The target was a DUF1273 domain-containing protein from a Clostridiales bacterium: MNLCNITPPEQTCCFTGHRRIQPSQVEELNKRLSSIIDTLYKEGVRHFRCGGALGFDSLAALAVIRSKREHSDIRLILILPCIDQTHGWSRADERIYERIRESADEVVYTATEYSRQNMLLRDRALVDGCGICVAYMNSASGGTGYTVRYAVRSGLRVLNLGKSAIPIFTTA

The starting binder was a 116-residue nanobody: EVKLVESGGGLVQPGGSLRLSCAASGSGSFLFEMGWYRQTPGKQRDLVADIILFDLIHYGDSVKGRFTISRDNTKNTVYLQMNSLKPEDTAVYYCYGYRLLSGEYWGQGTQVTVSS

Computed backbone of the complex, before any changes:
């Protein structure tokens, strides 16, 4: 059954972020992801949604997998745009994607094939039904910017780990 | 530029143990994935074990249960503990590293010989 439809939004967090991450930033971002997931868990968040893209999505999914080992009630849900998302990826990147997918509690494909429209459908499916969005956004343009703006307009609490600020952080 | 340096290879009797280590130098960042491959004469390199960050570990079927991969949290160093060694484990063992979306790195290899 589709557990996402019955879970309160305040217990569900999605992740969105850039595909390219400076190698020098990977270690710090990995640590920050673990810290923010721990904080959200203490606030009652149990369901974490990740896309299957390279870059931030990979780091976020791995951080959730790490937290699942300490908290058995954490669920990792992958919201993927299509079955053949890894077309054209290196063998190493495809291997990493497959290992992450095998570790997820649920995998949802929002379409059967790639298209611009299907990527937008995935972005909405990632956000809809969530109360929190953790982003890695250094620029307001592009797919990450679109997804964050959609999350803001949908009333989600947005926590940005990147350089760009979105006025709706709930730290106040 | 990243360089991978292996150590710990050698000669050991069947049933014995060895511990390999591989240190990454010249990098300002963590490698996203580190691991070990091995190659016997006349064969292709085979995956022995890898670890993605500190989280996902995978072993080749022939070493599962006997070998353990681990990674130092504060250093770009990966270890391979090899127990219950068999003559079939004789090979050159190569350290492997991968920077996400960037590139693969290989060590020069270290010989492991399991013989009576």
């Amino acid at each position: 059954m589709n557990l996402c439809n019955i879970t309160p939004p305040e217990q569900t967090c999605c992740f969105t972020g850039h595909r390219r991450i400076q190698p020098s930033q990977v270690e710090e971002l990995n640590k920050r992801l673990s810290s923010i997931i721990d904080t959200l868990y203490k606030e009652g968040v149990r369901h974490f949604r990740c896309g299957g893209a390279l870059g931030f999505d990979s780091l976020a999914a791995l951080a959730v997998i790490r937290s699942k080992r300490e908290h058995s009630d954490i669920r990792l849900i992958l919201i993927l745009p299509c079955i053949d998302q890894t077309h054209g990826w290196s063998r190493a990147d495809e291997r990493i994607y497959e290992r992450i997918r095998e570790s997820a509690d649920e995998v949802v494909y929002t379409a059967t094939e790639y298209s611009r429209q299907n990527m937008l459908l995935r972005d909405r499916a990632l956000v809809d039904g969530c109360g929190i969005c953790v982003a890695y956004m250094n620029s307001a343009s592009g797919g990450t910017g679109y997804t964050v703006r959609y999350a803001v307009r949908s009333g989600l609490r947005v926590l940005n780990l990147g350089k760009s600020a979105i006025p709706i952080f709930t730290t106040a | 530029e990243v360089k991978l340096v292996e150590s710990g290879g050698g000669l050991v009797q069947p049933g014995g143990s060895l511990r390999l280590s591989c240190a990454a130098s010249g990098s300002g960042s963590f490698l996203f994935e580190m691991g070990w491959y091995r190659q016997t004469p006349g064969k292709q390199r085979d995956l022995v074990a890898d670890i993605i960050l500190f989280d996902l570990i995978h072993y080749g079927d022939s070493v599962k249960g006997r070998f353990t991969i681990s990674r130092d949290n504060t250093k770009n160093t990966v270890y391979l503990q090899m127990n219950s060694l068999k003559p079939e484990d004789t090979a050159v063992y190569y350290c492997y590293g991968y920077r996400l979306l960037s590139g693969e790195y290989w060590g020069q290899g270290t010989q492991v010989t399991v013989s009576s």

The site was largely helical. A hydrophobic patch around target L59, L62 and I96 met binder F32, I52, L53 and L56. Beside it, target R66, R69, R95 and R99 paired with acidic binder side chains, while CDR3 reached the loop bearing target L54.

All structures and outcomes described here were computed, and none was measured in an experiment. Numbering runs sequentially along each chain rather than following an antibody scheme, and residues belong to the binder unless marked as the target's. Each variant was compared with its parent, the best design up to that point.

## Variant 1: E33H/D55A

E33 in CDR1 formed a salt bridge with target R95, and D55 in CDR2 paired with target R66 and R69. Replacing both lowered predicted affinity. H33 only grazed target R95 and I96, while A55 touched target L62 and kept a backbone hydrogen bond to target R69. The lost charge pairs were the likely cause, although their separate costs were unclear.

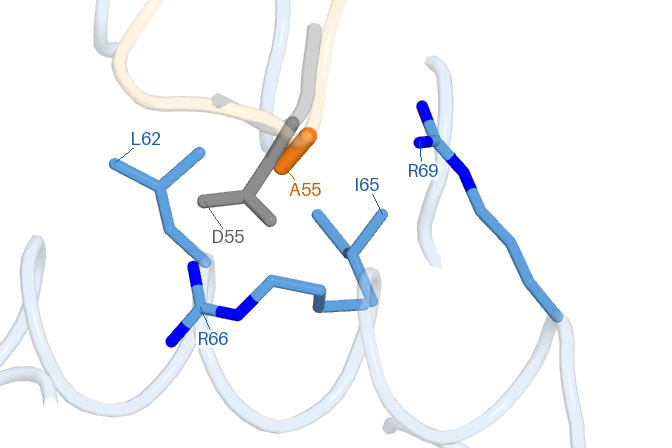
D55A near target L62, I65, R66 and R69, with the old side chain in gray, the new one in orange and target residues in blue. These views use one predicted model apiece and draw its polar contacts as dashes; only those that persist from model to model count as bonds in the text.

## Variant 2: E33Y/D50S

E33 and the CDR2 residue D50 shared target R95 as a salt-bridge partner, and D50 also reached target R99. This variant was predicted to bind far more weakly and could not be placed reliably on the target. Removing both carboxylates probably left those arginines without compensating charge.

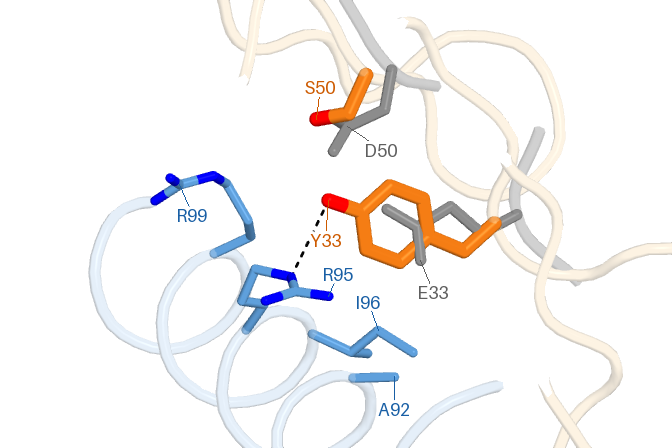
E33Y/D50S with target A92, R95, I96 and R99.

## Variant 3: E104S

E104 in CDR3 made only glancing contact with target A92. Serine was computed to be unfavorable. It found no stable partner, and L56 lost contact with target I65 and I100. The glutamate may have offered longer-range attraction to this arginine-rich surface.

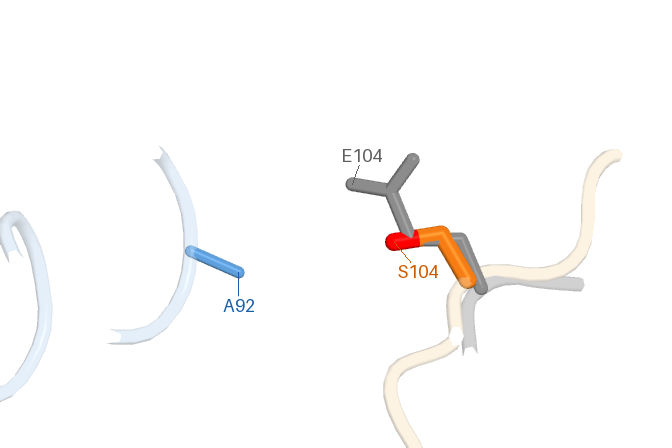
E104S beside target A92.

## Variant 4: G28P

G28 in CDR1 had no lasting contact with the target. With proline there, predicted affinity was lower. P28 also stayed clear, and L56 again slipped off target I65 and I100. Local contacts offered no explanation, though proline may have restricted the loop's backbone.

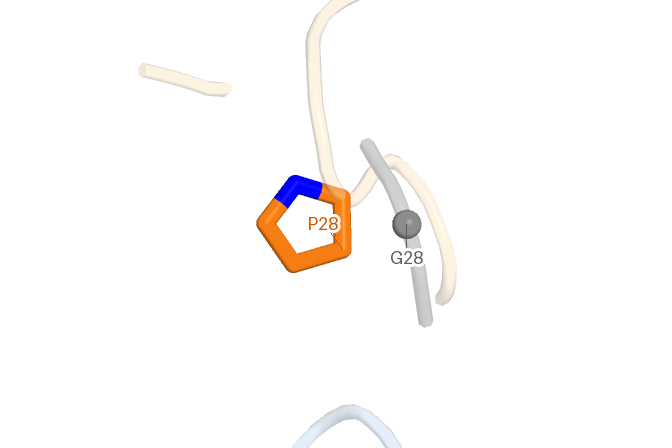
G28P, with no target residue close enough to draw.

## Variant 5: L100F

L100 in CDR3 lightly brushed target G55, D93 and I96. The phenylalanine variant was predicted to bind more tightly and became the parent. Its ring settled against target V26, G55, S58 and L59, apparently filling space that leucine had left open. In CDR2, L53 gained contact with target N30, while I52 and L56 gave up some packing.

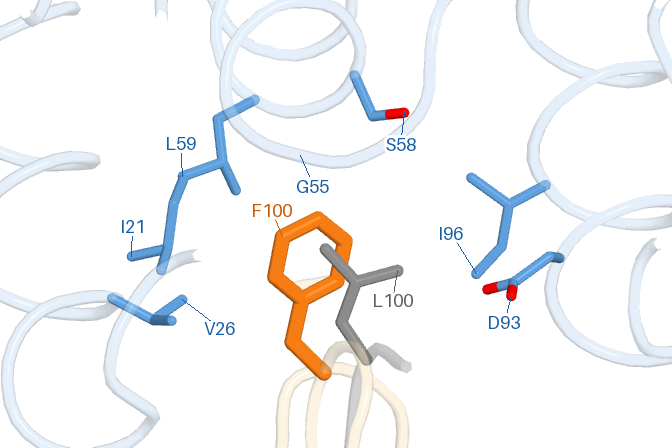
L100F among target I21, V26, G55, S58, L59, D93 and I96.

## Variant 6: D55G

D55 lay against target R66 and R69 and formed salt bridges with both. Glycine lowered predicted affinity. Only the backbone hydrogen bond to target R69 survived at this position. Because this substitution came alone, it suggested more directly than variant 1 that the acidic side chain was useful.

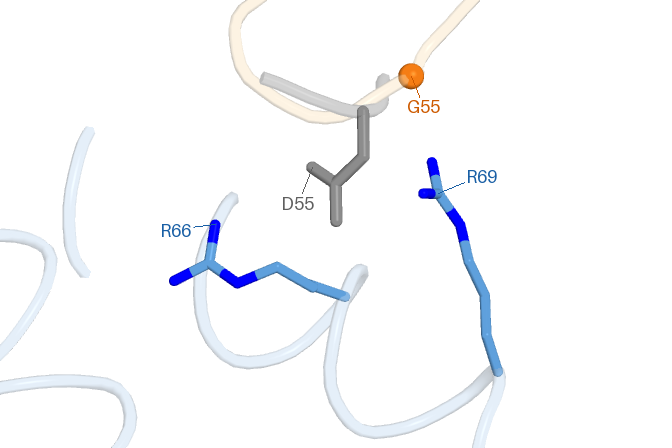
D55G beside target R66 and R69.

## Variant 7: Y98D

Y98 in CDR3 rested on target A92 and I96 and hydrogen-bonded to target D93. Aspartate was computed to be strongly unfavorable, and no reliable binding arrangement emerged. It probably both removed the ring's packing and put a repelling negative charge near target D93.

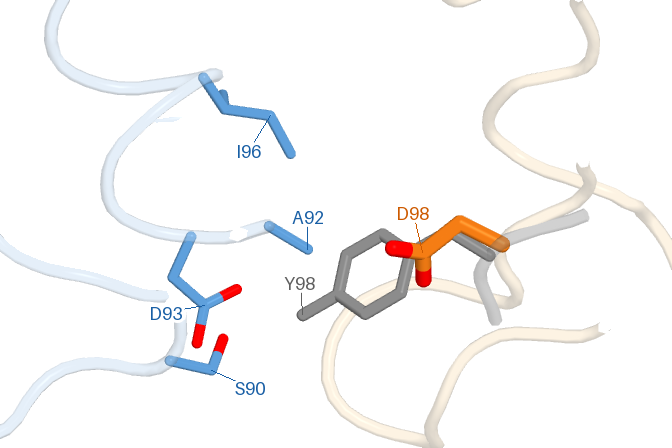
Y98D with target S90, A92, D93 and I96.

## Variant 8: L56I

In this parent, L56 of CDR2 leaned on target L62. Predicted affinity was essentially unchanged with isoleucine, so the parent stayed. I56 kept the same contact, as might be expected of an equally large hydrophobic side chain.

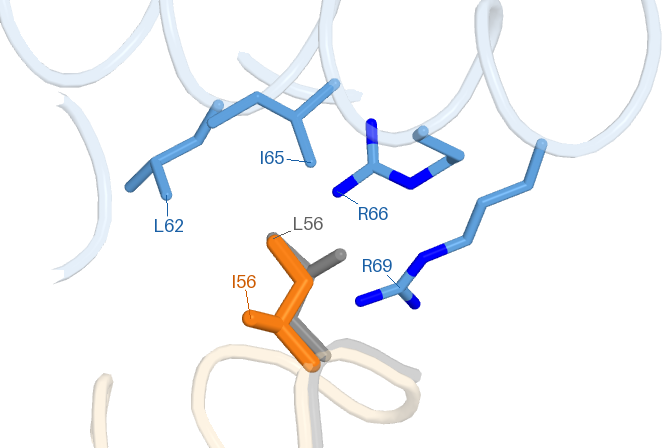
L56I near target L62, I65, R66 and R69.

## Variant 9: R99K

The binder's own R99, in CDR3, touched target P23. Lysine was computed to be about neutral and was not kept. It also reached target P23, suggesting that either long side chain could supply this contact.

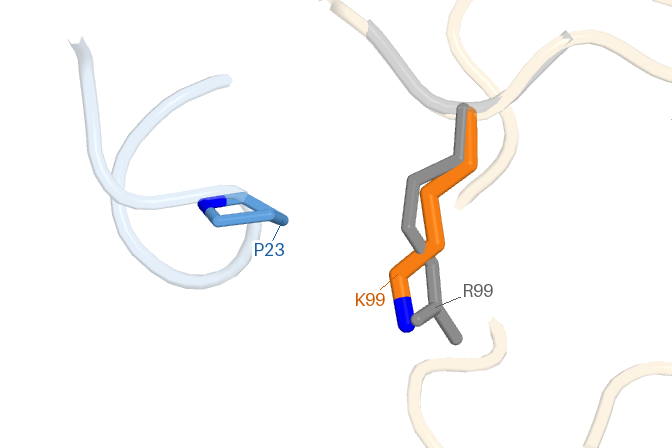
The binder's R99K substitution beside target P23.

## Variant 10: H58Y/Y98H

H58 in CDR2 lay against target R99, while Y98 contacted target A92, D93 and I96. Together the substitutions raised predicted affinity, and both were carried forward.

Y58 still met target R99, but H98 retained only target A92. E33 gained a salt bridge to target R99, while D50 lost its bridge to target R95 and D55 its bridge to target R69. Tyrosine may have given the arginine a broader face to lie on, and histidine, unlike aspartate, preserved a ring without negative charge. Neither substitution was tested alone.

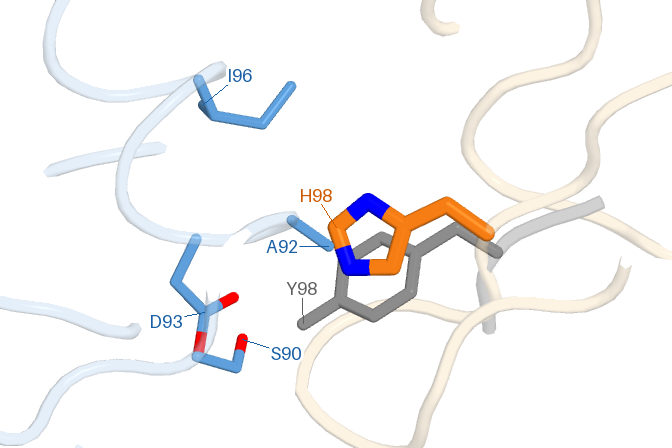
Y98H with target S90, A92, D93 and I96.

## Variant 11: F30M/L53D

F30 in CDR1 covered target V26 and E27, and L53 in CDR2 touched target N30. Predicted affinity fell sharply. D53 gained a hydrogen bond to target N30 and a salt bridge to target R66, but M30 made no stable contact and L56 came away from target L62 and R66. The new polar bonds apparently could not repay the lost packing, though either substitution could have been responsible.

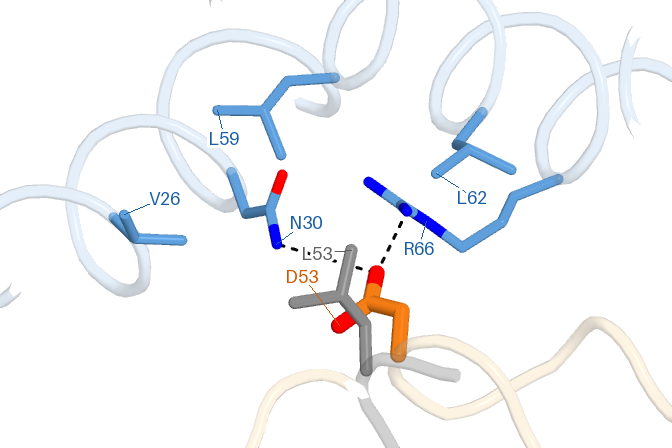
L53D among target V26, N30, L59, L62 and R66.

## Variant 12: F54G

F54 in CDR2 rested against target E27. Glycine was computed to be favorable, and this variant became the parent. G54 had no steady partner and F30 lost contact with target V26, so the contacts did not explain the gain. Perhaps glycine eased the CDR2 turn, or the bulky ring had been poorly suited to its charged neighbor.

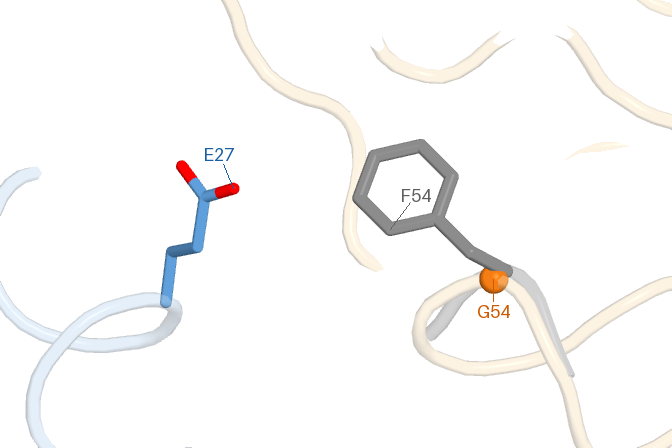
F54G beside target E27.

## Variant 13: F32V/R99Q

F32 in CDR1 sat on target L59, L62 and I96, and binder R99 on target P23. The variant was predicted to bind about as tightly as the parent and was set aside. Both new side chains made only faint contacts, but E33 and D50 regained salt bridges to target R95, which may have offset the lost packing.

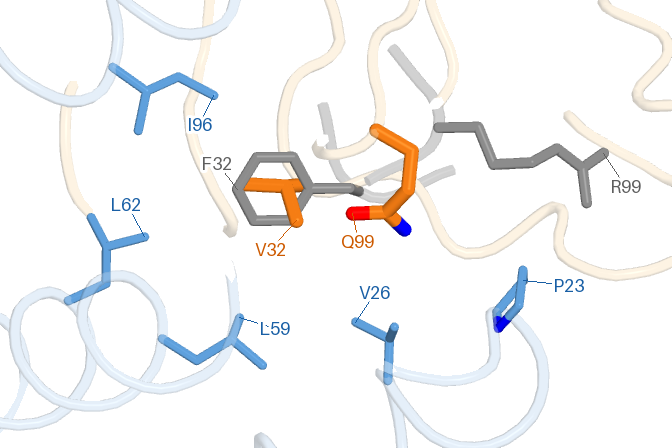
F32V/R99Q with target P23, V26, L59, L62 and I96.

## Variant 14: F100M

F100 was nestled among target I21, V26, G55, S58 and L59. With methionine, the nanobody was predicted to bind more weakly. M100 reached target L54, G55 and S58 but missed the ring's three aliphatic partners. Like leucine, it seemed to fill this space less well than a broad aromatic ring.

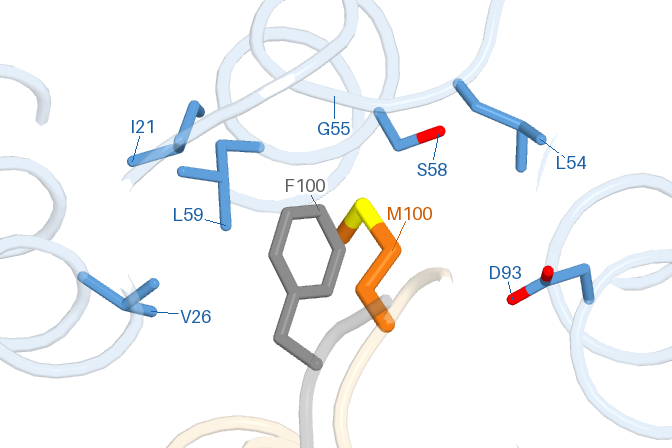
F100M among target I21, V26, L54, G55, S58, L59 and D93.

## Variant 15: L101V

L101 in CDR3 lay against the target loop residues I21, L54 and G55. Predicted affinity was lower with valine. It merely skimmed target R19, L54, G55 and D93, probably because it was too short to pack firmly there.

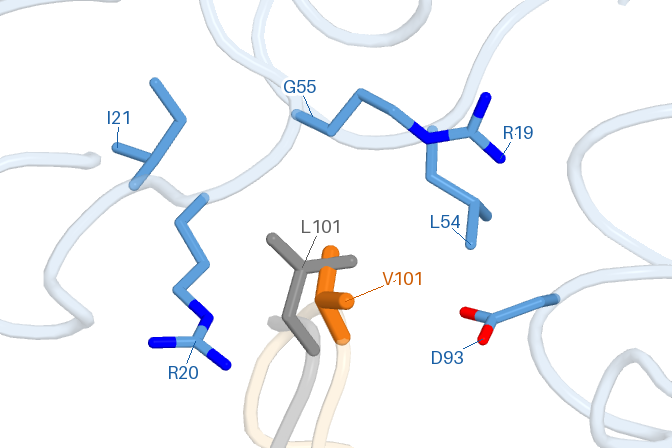
L101V near target R19, R20, I21, L54, G55 and D93.

## Variant 16: L56I

L56 now contacted target L62, R66 and R69. Isoleucine again left predicted affinity about level and was not adopted. I56 held on to target L62 and R66. Elsewhere, Y58 gained a hydrogen bond to target S103 and E33 lost its bridge to target R99, changes that may have balanced out.

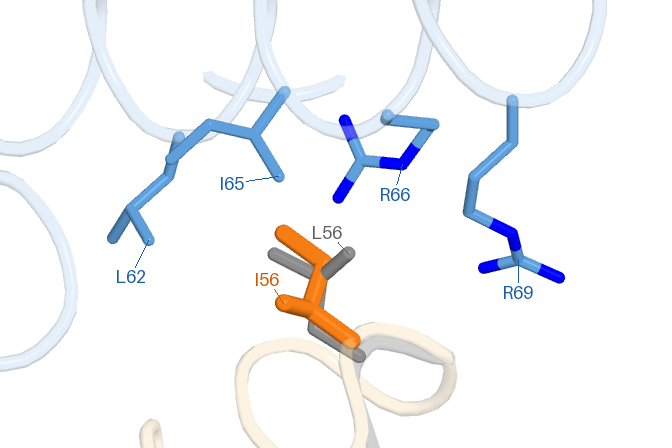
L56I in the later parent, with target L62, I65, R66 and R69.

## Variant 17: D55G/L56I

D55 paired with target R66, and its neighbor L56 spanned target L62, R66 and R69. Changing both was computed to be highly unfavorable. G55 had no stable contact, I56 kept only target L62, and L53 and L101 also lost packing. Since L56I alone was neutral in this parent, losing the aspartate probably drove the decline, perhaps amplified by the adjacent change.

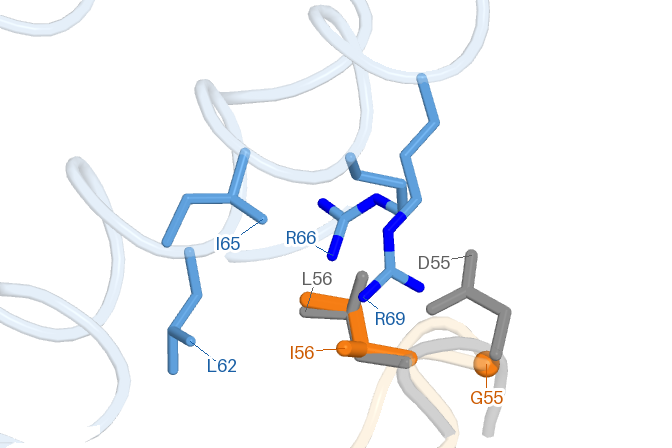
D55G/L56I with target L62, I65, R66 and R69.

## Variant 18: D55G/L101G

These substitutions removed the D55 side chain from target R66 and the L101 side chain from target I21, L54 and G55. The result was predicted to bind more weakly. The nanobody shifted on the target, with backbone hydrogen bonds joining G55 to target R69 and G101 to target D93. Those bonds and some new CDR1 contacts apparently did not replace the lost salt bridge and packing.

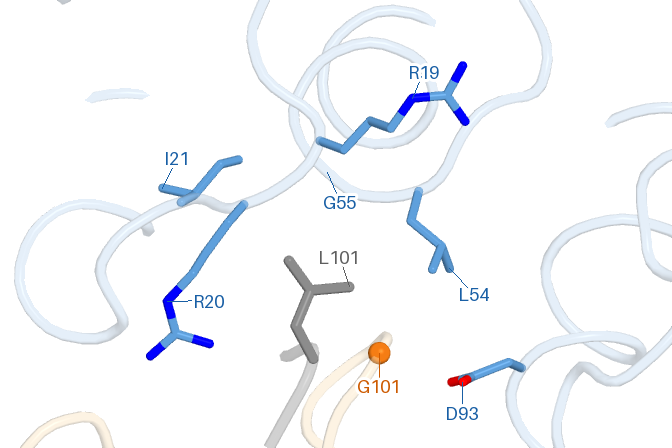
L101G near target R19, R20, I21, L54, G55 and D93.

## The final design and what the target favors

The best design was variant 12, which carried F54G/H58Y/Y98H/L100F. It had a confidently modelled interface and was predicted to bind far more tightly than the starting nanobody.

Its sequence was: EVKLVESGGGLVQPGGSLRLSCAASGSGSFLFEMGWYRQTPGKQRDLVADIILGDLIYYGDSVKGRFTISRDNTKNTVYLQMNSLKPEDTAVYYCYGHRFLSGEYWGQGTQVTVSS

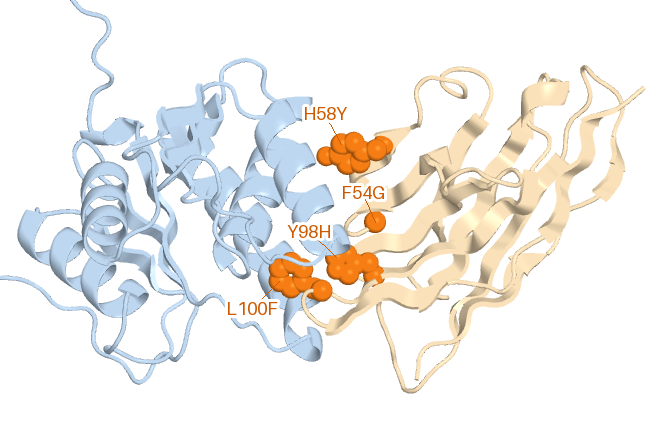
The final complex, with the target in pale blue, the binder in pale orange and side chains that differ from the start as orange spheres.

The predictions favored a hydrophobic CDR3 anchor, with phenylalanine at 100 against target I21, V26 and L59, and a side chain with leucine's reach at 101. They also favored acids facing the target's arginines. The evidence was clearest for D55 near target R66, while E33 and D50, near target R95 and R99, were changed only in double substitutions. Glutamate was preferred to serine at 104.

Tyrosine at 58 and histidine at 98 were favored as a pair, and glycine was preferred to phenylalanine at 54. Position 56 accepted leucine or isoleucine, binder position 99 accepted lysine, and F32V/R99Q was tolerated.

The predictions argued against stripping away the acids, shortening 101, giving up the ring at 100 or placing proline at 28. Extra negative charge was no general remedy either: aspartate at 98, near target D93, and aspartate at 53, introduced with F30M, both came with much lower predicted affinity.